Editing a nanobody against a cobalt ABC transporter substrate-binding protein

The target is a cobalt ABC transporter substrate-binding protein: MKKTLSLAIAALSLTATAQAHQVWIEQPAGKPPVIRFGEFAENLREASPGYLDSFGKMSATLITAKGEAPLTVTKAADGFTLSGKVDKKDGLVAESPMSALRKFKQGGGEALETWFQMSARYVPTTAAAVAPKLVMDIVPTGQAGEFEVVLKGQPLPKAKLVAMVDSGWEQTAYTDAQGKARFVLPWKTQYVLRAMHIDRTPGERPAANGPEHYDAIGYVSTLTFVKPDGVAPLPAAPVRPPNKLPAAAAPAAPAAAAPAAPAAAAPAK

The starting nanobody, numbered sequentially like the target: QVQLQESGGGLVQAGGSLRLSCAASGSISDDYMPTWYRQAPGKQREWVATMNIVGVIEYASSVEGRFTLSRDNAKNTVYLQMNSLKPEDTAVYYCNLKGLFENYWGQGTQVTVSS

Structure prediction before any mutation:
Amino acid sequence: MKKTLSLAIAALSLTATAQAHQVWIEQPAGKPPVIRFGEFAENLREASPGYLDSFGKMSATLITAKGEAPLTVTKAADGFTLSGKVDKKDGLVAESPMSALRKFKQGGGEALETWFQMSARYVPTTAAAVAPKLVMDIVPTGQAGEFEVVLKGQPLPKAKLVAMVDSGWEQTAYTDAQGKARFVLPWKTQYVLRAMHIDRTPGERPAANGPEHYDAIGYVSTLTFVKPDGVAPLPAAPVRPPNKLPAAAAPAAPAAAAPAAPAAAAPAK
Amino acid sequence: QVQLQESGGGLVQAGGSLRLSCAASGSISDDYMPTWYRQAPGKQREWVATMNIVGVIEYASSVEGRFTLSRDNAKNTVYLQMNSLKPEDTAVYYCNLKGLFENYWGQGTQVTVSS
Repeated sequence: MKKTLSLAIAALSLTATAQAHQVWIEQPAGKPPVIRFGEFAENLREASPGYLDSFGKMSATLITAKGEAPLTVTKAADGFTLSGKVDKKDGLVAESPMSALRKFKQGGGEALETWFQMSARYVPTTAAAVAPKLVMDIVPTGQAGEFEVVLKGQPLPKAKLVAMVDSGWEQTAYTDAQGKARFVLPWKTQYVLRAMHIDRTPGERPAANGPEHYDAIGYVSTLTFVKPDGVAPLPAAPVRPPNKLPAAAAPAAPAAAAPAAPAAAAPAK
Repeated sequence: QVQLQESGGGLVQAGGSLRLSCAASGSISDDYMPTWYRQAPGKQREWVATMNIVGVIEYASSVEGRFTLSRDNAKNTVYLQMNSLKPEDTAVYYCNLKGLFENYWGQGTQVTVSS
């Protein structure tokens, strides 16, 4: 009996763990690429006005055989559209800080004022190794079902990496000492892999009332690809409507726009 | 970490009612979106209901009109009132508290609806 069929059936897990929010890149047919914010496995895409309004500068880069080029990013009602001629054979990366700090609890301790840094990668294939670029990055190694998580240019061991499809199916793996994790990916469909890492190194960022302290940086990064073979996927989860912000909470005074993500390694201040 | 404790499951005849509770070990902040899921044997996990960040409650079509999600912030508790129960509602019901970057699950409570 092939493990892929058994895993599909055994995915009826009592402890299925839908993940929290992420950004990811979509390549819709006949349309420009779009950066989404939401929960891929829950079929939830945030909108503006709403949580899509939570970002500082959204940057995107086209990666081709000839090199890299910036892409124009335009905010739309339900994502950030990438302008320019993008070949589906090319790679894409995107990144943005969240504008506001968030109180975040991890492990039951005291909540940390956390500055979240959001990143996404799209690869046209997982059959070739890809060099990392983002501060926290998820890249294929070129071996079937194998990926590497990198933080600040170094392999990140013991990282939780979650593979998702839009039906709500998930598989969790943890990276080894070399920052690598391996999945059994049964579906012929789009995958989004997600990792989160909390760097508990405190710092300061510019803000309207002078430097603003944060306790931690939260990195949330994804990798999107389409697997061209495998078992026909289960139906997509029902579309969930985007969250709306309360009218009374809409524009808390814009503190100065949050700066771009802190420079990698730069915090040798 | 918020810990979640579900209660109120059990055996009930078709047409009956149950109220599920999900008690949180800490304050439920406005940033969380209380959600209920259910999973029957041999089926995918099914989303049931969510209170979104603006307080709007949404239901799966299979339960709309019969189920009511509510919360009591003073008790740090989320409820699912289930009326007009059908055998098809038989499942393990899971409480989930989800923020943008937080994700907490309960252990589940069994609901069995006999014909």

All structures and outcomes here come from computer predictions of the interface, and none is measured.

The first mutant is K98W, in CDR3, where the lysine forms a salt bridge with target E39 and lies near the like-charged target R240. It scores below the starting sequence, which remains the working design. The model cannot place the mutant with confidence. Tryptophan probably brings too much bulk to this polar spot while offering E39 little.

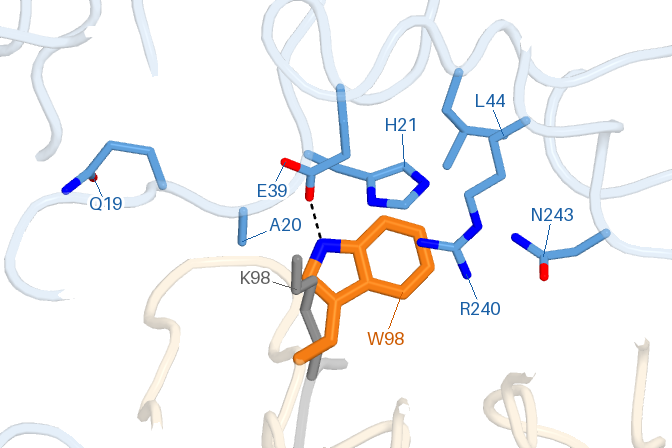
K98W near target E39 and R240, with the old side chain gray, the new one orange and target residues blue. The close-ups each come from a single predicted structure, whose polar contacts are dashed; the discussion ignores those that don't recur across predictions.

F101H changes a CDR3 phenylalanine that nestles among target M98, R102, F104, F116, M118 and V220. Predicted affinity is lower, and no reliable pose emerges. A smaller, more polar ring is likely a poor match for this largely hydrophobic pocket.

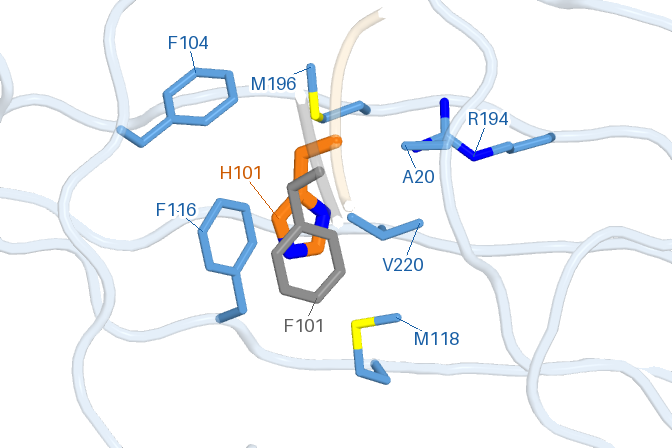
F101H among target F104, F116, M118 and V220.

F101Y adds a hydroxyl to the ring in that pocket. The mutant scores below the working design, with its placement uncertain. The hydroxyl may lack either room or a hydrogen-bond partner.

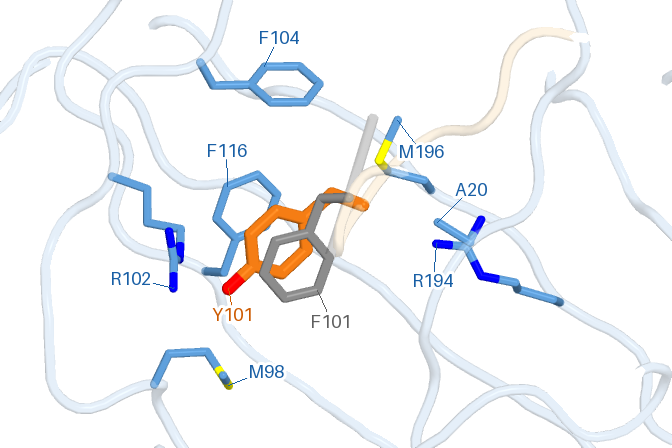
F101Y with target M98, R102, F104 and F116.

In CDR2, V54T replaces a valine resting against target K244, L245 and P246. This scores above the working design and is carried forward. Threonine keeps only the P246 contact, while binder N103 picks up target A20. A polar group may suit a partly exposed position, but the contacts do not really explain the gain.

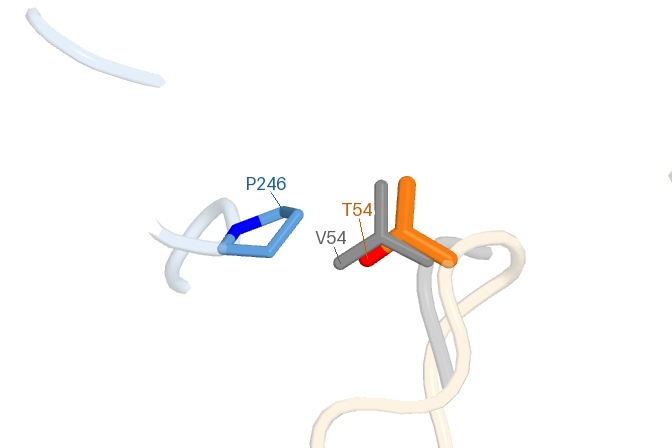
V54T beside target P246, with the old binder laid onto the new pose.

F101Y now goes into the T54 background, where the phenylalanine fills the same pocket. Predicted affinity is far lower, again without a trustworthy pose. The CDR2 edit apparently does nothing to make the hydroxyl tolerable.

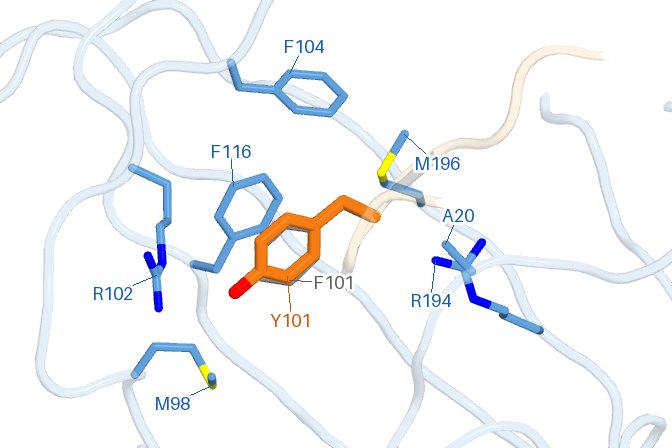
F101Y surrounded by target M98, R102, F104 and F116.

Next door, L100E alters a leucine that lies against target H21 and shares a backbone-to-backbone hydrogen bond with it. The mutant falls far below the working design, and the model finds no convincing way to dock it. Glutamate could still make the backbone bond, so the likelier problem is a charge at the edge of the hydrophobic pocket.

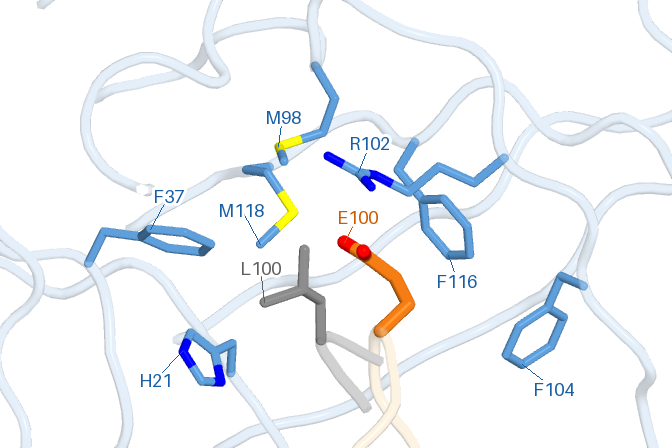
L100E near target H21, F37 and M98, with the mutant laid onto the earlier design's pose.

D31E lengthens a CDR1 aspartate that only grazes target R102 and K103. Predicted affinity is essentially unchanged, and D31 stays. The glutamate just brushes target K103, so the position seems peripheral with either acid.

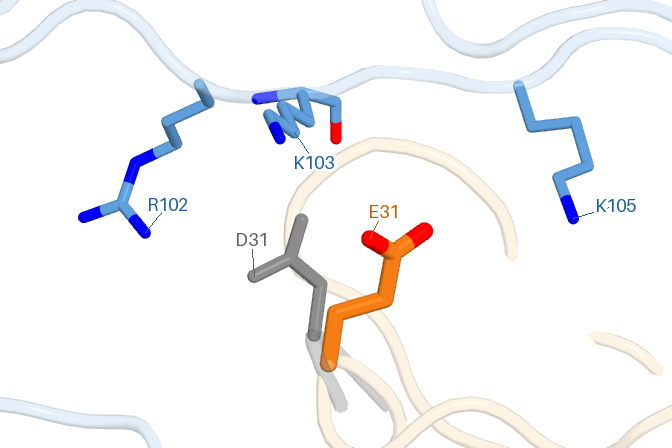
D31E near target R102, K103 and K105.

N103I swaps out a CDR3 asparagine that hydrogen-bonds to the backbone of target Q19 and touches A20. It scores below the working design. Isoleucine leans on target A18 and Q19, but its side chain cannot hydrogen-bond, which plausibly accounts for the drop. The pose also moves: binder F101 gains target F37, while binder Q44, W47 and T54 lose contacts with target P235, P241 and P246, respectively.

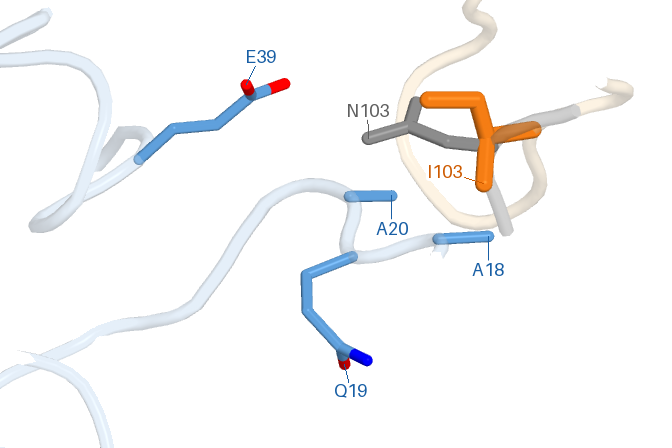
N103I alongside target A18, Q19 and A20.

T54V+V56T restores valine at 54 and puts threonine at 56, two CDR2 positions that both touch target P246. Predicted affinity is lower. Neither new residue holds a steady contact, binder I53 leaves target Y51, and binder E58 loses a salt bridge to target K244. The loop seems to sit less well, though the blame cannot be divided between the edits.

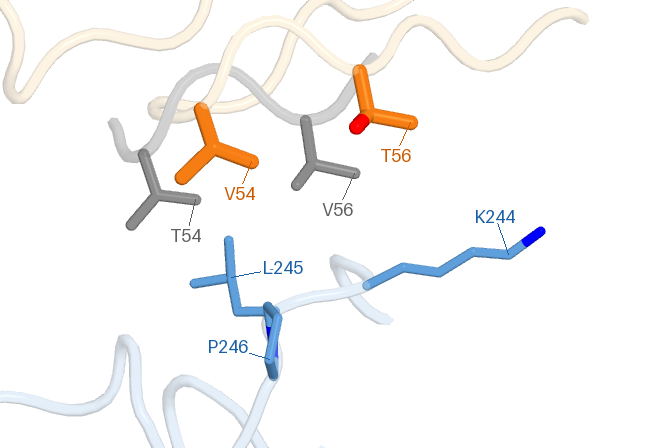
T54V+V56T near target K244, L245 and P246.

I53R+V56I changes the binder isoleucine lying against target Y51 and the valine against target P246. The pair scores below the working design and yields no dependable pose. Arginine may be unwelcome near target R102, or isoleucine may crowd the proline, but neither edit is tested alone.

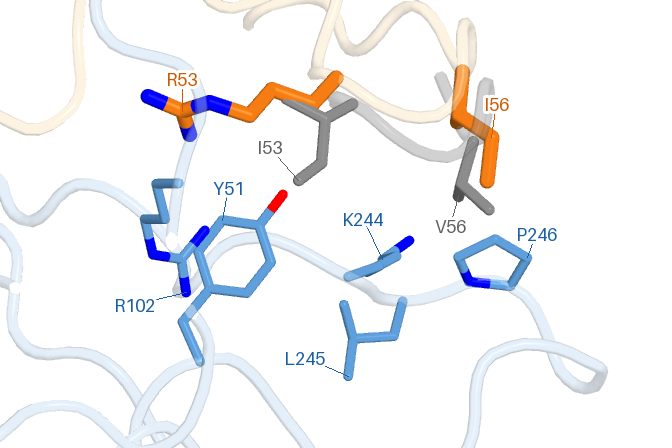
I53R+V56I with target Y51, R102 and P246.

F101A cuts the ring in the pocket around target F104, F116 and M118 down to a methyl group. Predicted affinity is far lower, and the docking is uncertain. An emptied pocket is the likely cause. Together with the histidine and tyrosine results, this suggests the site needs both bulk and a nonpolar surface.

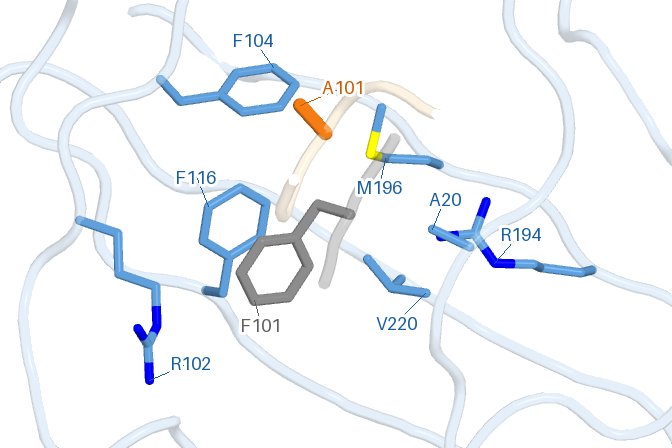
F101A near target F104, F116 and V220, with the mutant laid onto the earlier design's pose.

M33R replaces a CDR1 methionine in contact with target Y51. The mutant scores above the working design and takes its place. Arginine forms a salt bridge with target E39, which may outweigh its closeness to the positive target R240. The pose shifts too, so the gain may be spread around. Binder I53 meets target L245, binder E58 meets target P241, and binder E102 pairs with target R102, while binder Q44, W47 and T54 give up their contacts with target P235, P241 and P246.

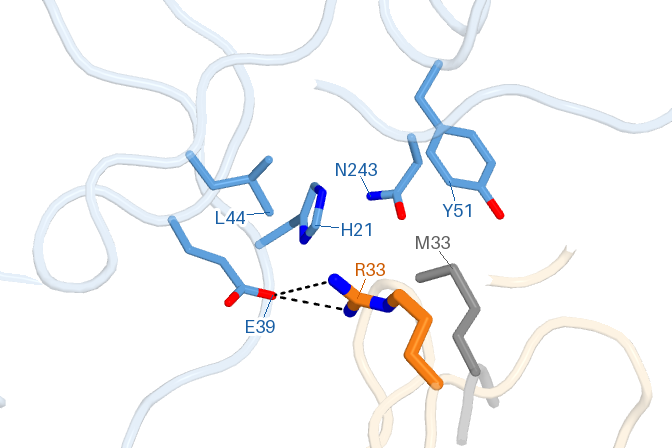
M33R with target H21, E39 and Y51.

E58Q+K98N removes two charges: the CDR2 glutamate touching target P241 and the CDR3 lysine paired with target E39. Predicted affinity is higher, and both edits join the working design. Q58 hydrogen-bonds to the backbone of target P242 and K244 and lies against N243 and K244. N98 hydrogen-bonds to both target E39 and R240. An amide can donate and accept, so it plausibly suits neighbors of opposite charge, although neither edit can be credited alone.

The binder also settles differently. Its R33 trades the E39 salt bridge for a hydrogen bond to target Y51, and its Y37 switches its hydrogen bond from target E42 to R240. Binder Q44 regains the target P235 backbone, and binder Q1 leaves target G107.

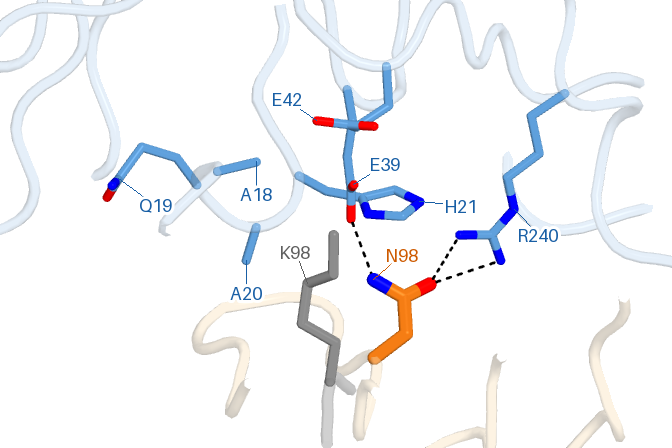
The K98N edit with target E39, E42 and R240.

Q58R+L100F changes the glutamine bonded to the target P242 and K244 backbone, along with the leucine against target H21, Y51 and R102. This mutant scores far below the working design. F100 keeps all of the leucine's partners, whereas R58 holds the P242 bond and touches P241 but loses N243 and K244. Binder R33 also lets go of target Y51, and binder N52 of target N243. That hints at arginine fitting poorly on this positively charged stretch, but the larger ring at 100 could contribute as well.

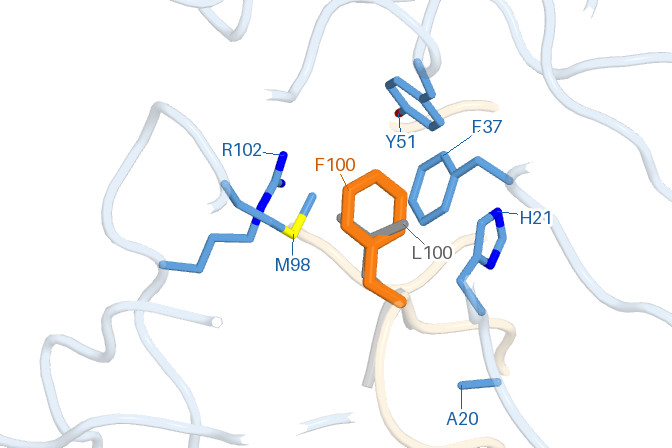
The L100F edit beside target H21, Y51 and R102.

N103S shortens the binder asparagine, which now hydrogen-bonds to the backbone of both target A18 and Q19 and rests on A20. Predicted affinity is far lower, so N103 stays. Serine makes only glancing contact with those three residues, and binder R33 loses its bond to target Y51. New contacts from binder E102 to target Q106 and G107 do not compensate. Given the isoleucine result, this position seems to need reach as well as hydrogen bonding.

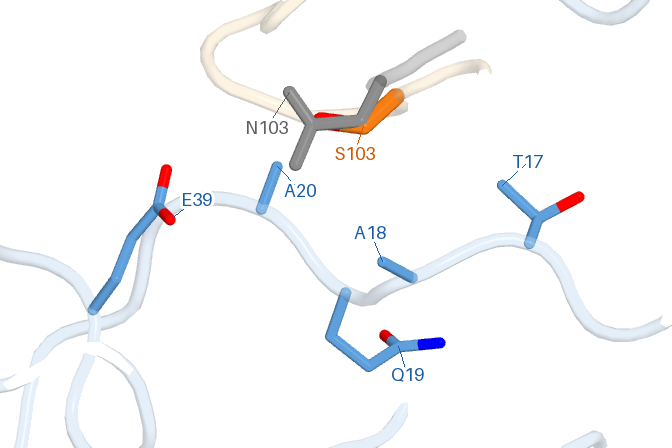
N103S next to target A18, Q19 and A20.

The best design overall carries M33R+V54T+E58Q+K98N, scores far above the start and has a confidently predicted interface: QVQLQESGGGLVQAGGSLRLSCAASGSISDDYRPTWYRQAPGKQREWVATMNITGVIQYASSVEGRFTLSRDNAKNTVYLQMNSLKPEDTAVYYCNLNGLFENYWGQGTQVTVSS

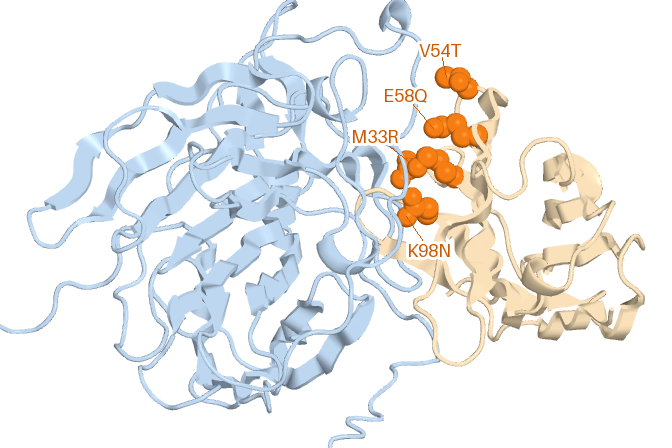
The final complex, with the target pale blue, the binder pale orange and side chains that differ from the start as orange spheres.

For this target, the predictions favor a hydrophobic CDR3 tip flanked by hydrogen bonds. Binder 101 should be phenylalanine, filling the pocket around target F104, F116 and M118, and binder 100 does best as leucine beside target H21. Asparagine at binder 103 reaches the target A18 and Q19 backbone.

Around target E39, Y51 and R240, the model prefers arginine at binder 33 and asparagine at 98. Along target P242 to P246, it prefers threonine at binder 54 and glutamine at 58, with the caveat that Q58 and N98 are only tested together. Framework residues Y37, Q44, R45, W47 and W105 also carry contacts, including a salt bridge from R45 to target E42, but are never varied.

The predictions argue against a smaller or more polar residue at binder 101, an acid at 100, tryptophan at 98, and a short or nonpolar side chain at 103. Arginine at binder 53 or 58 is also suspect, though each appears only alongside another edit.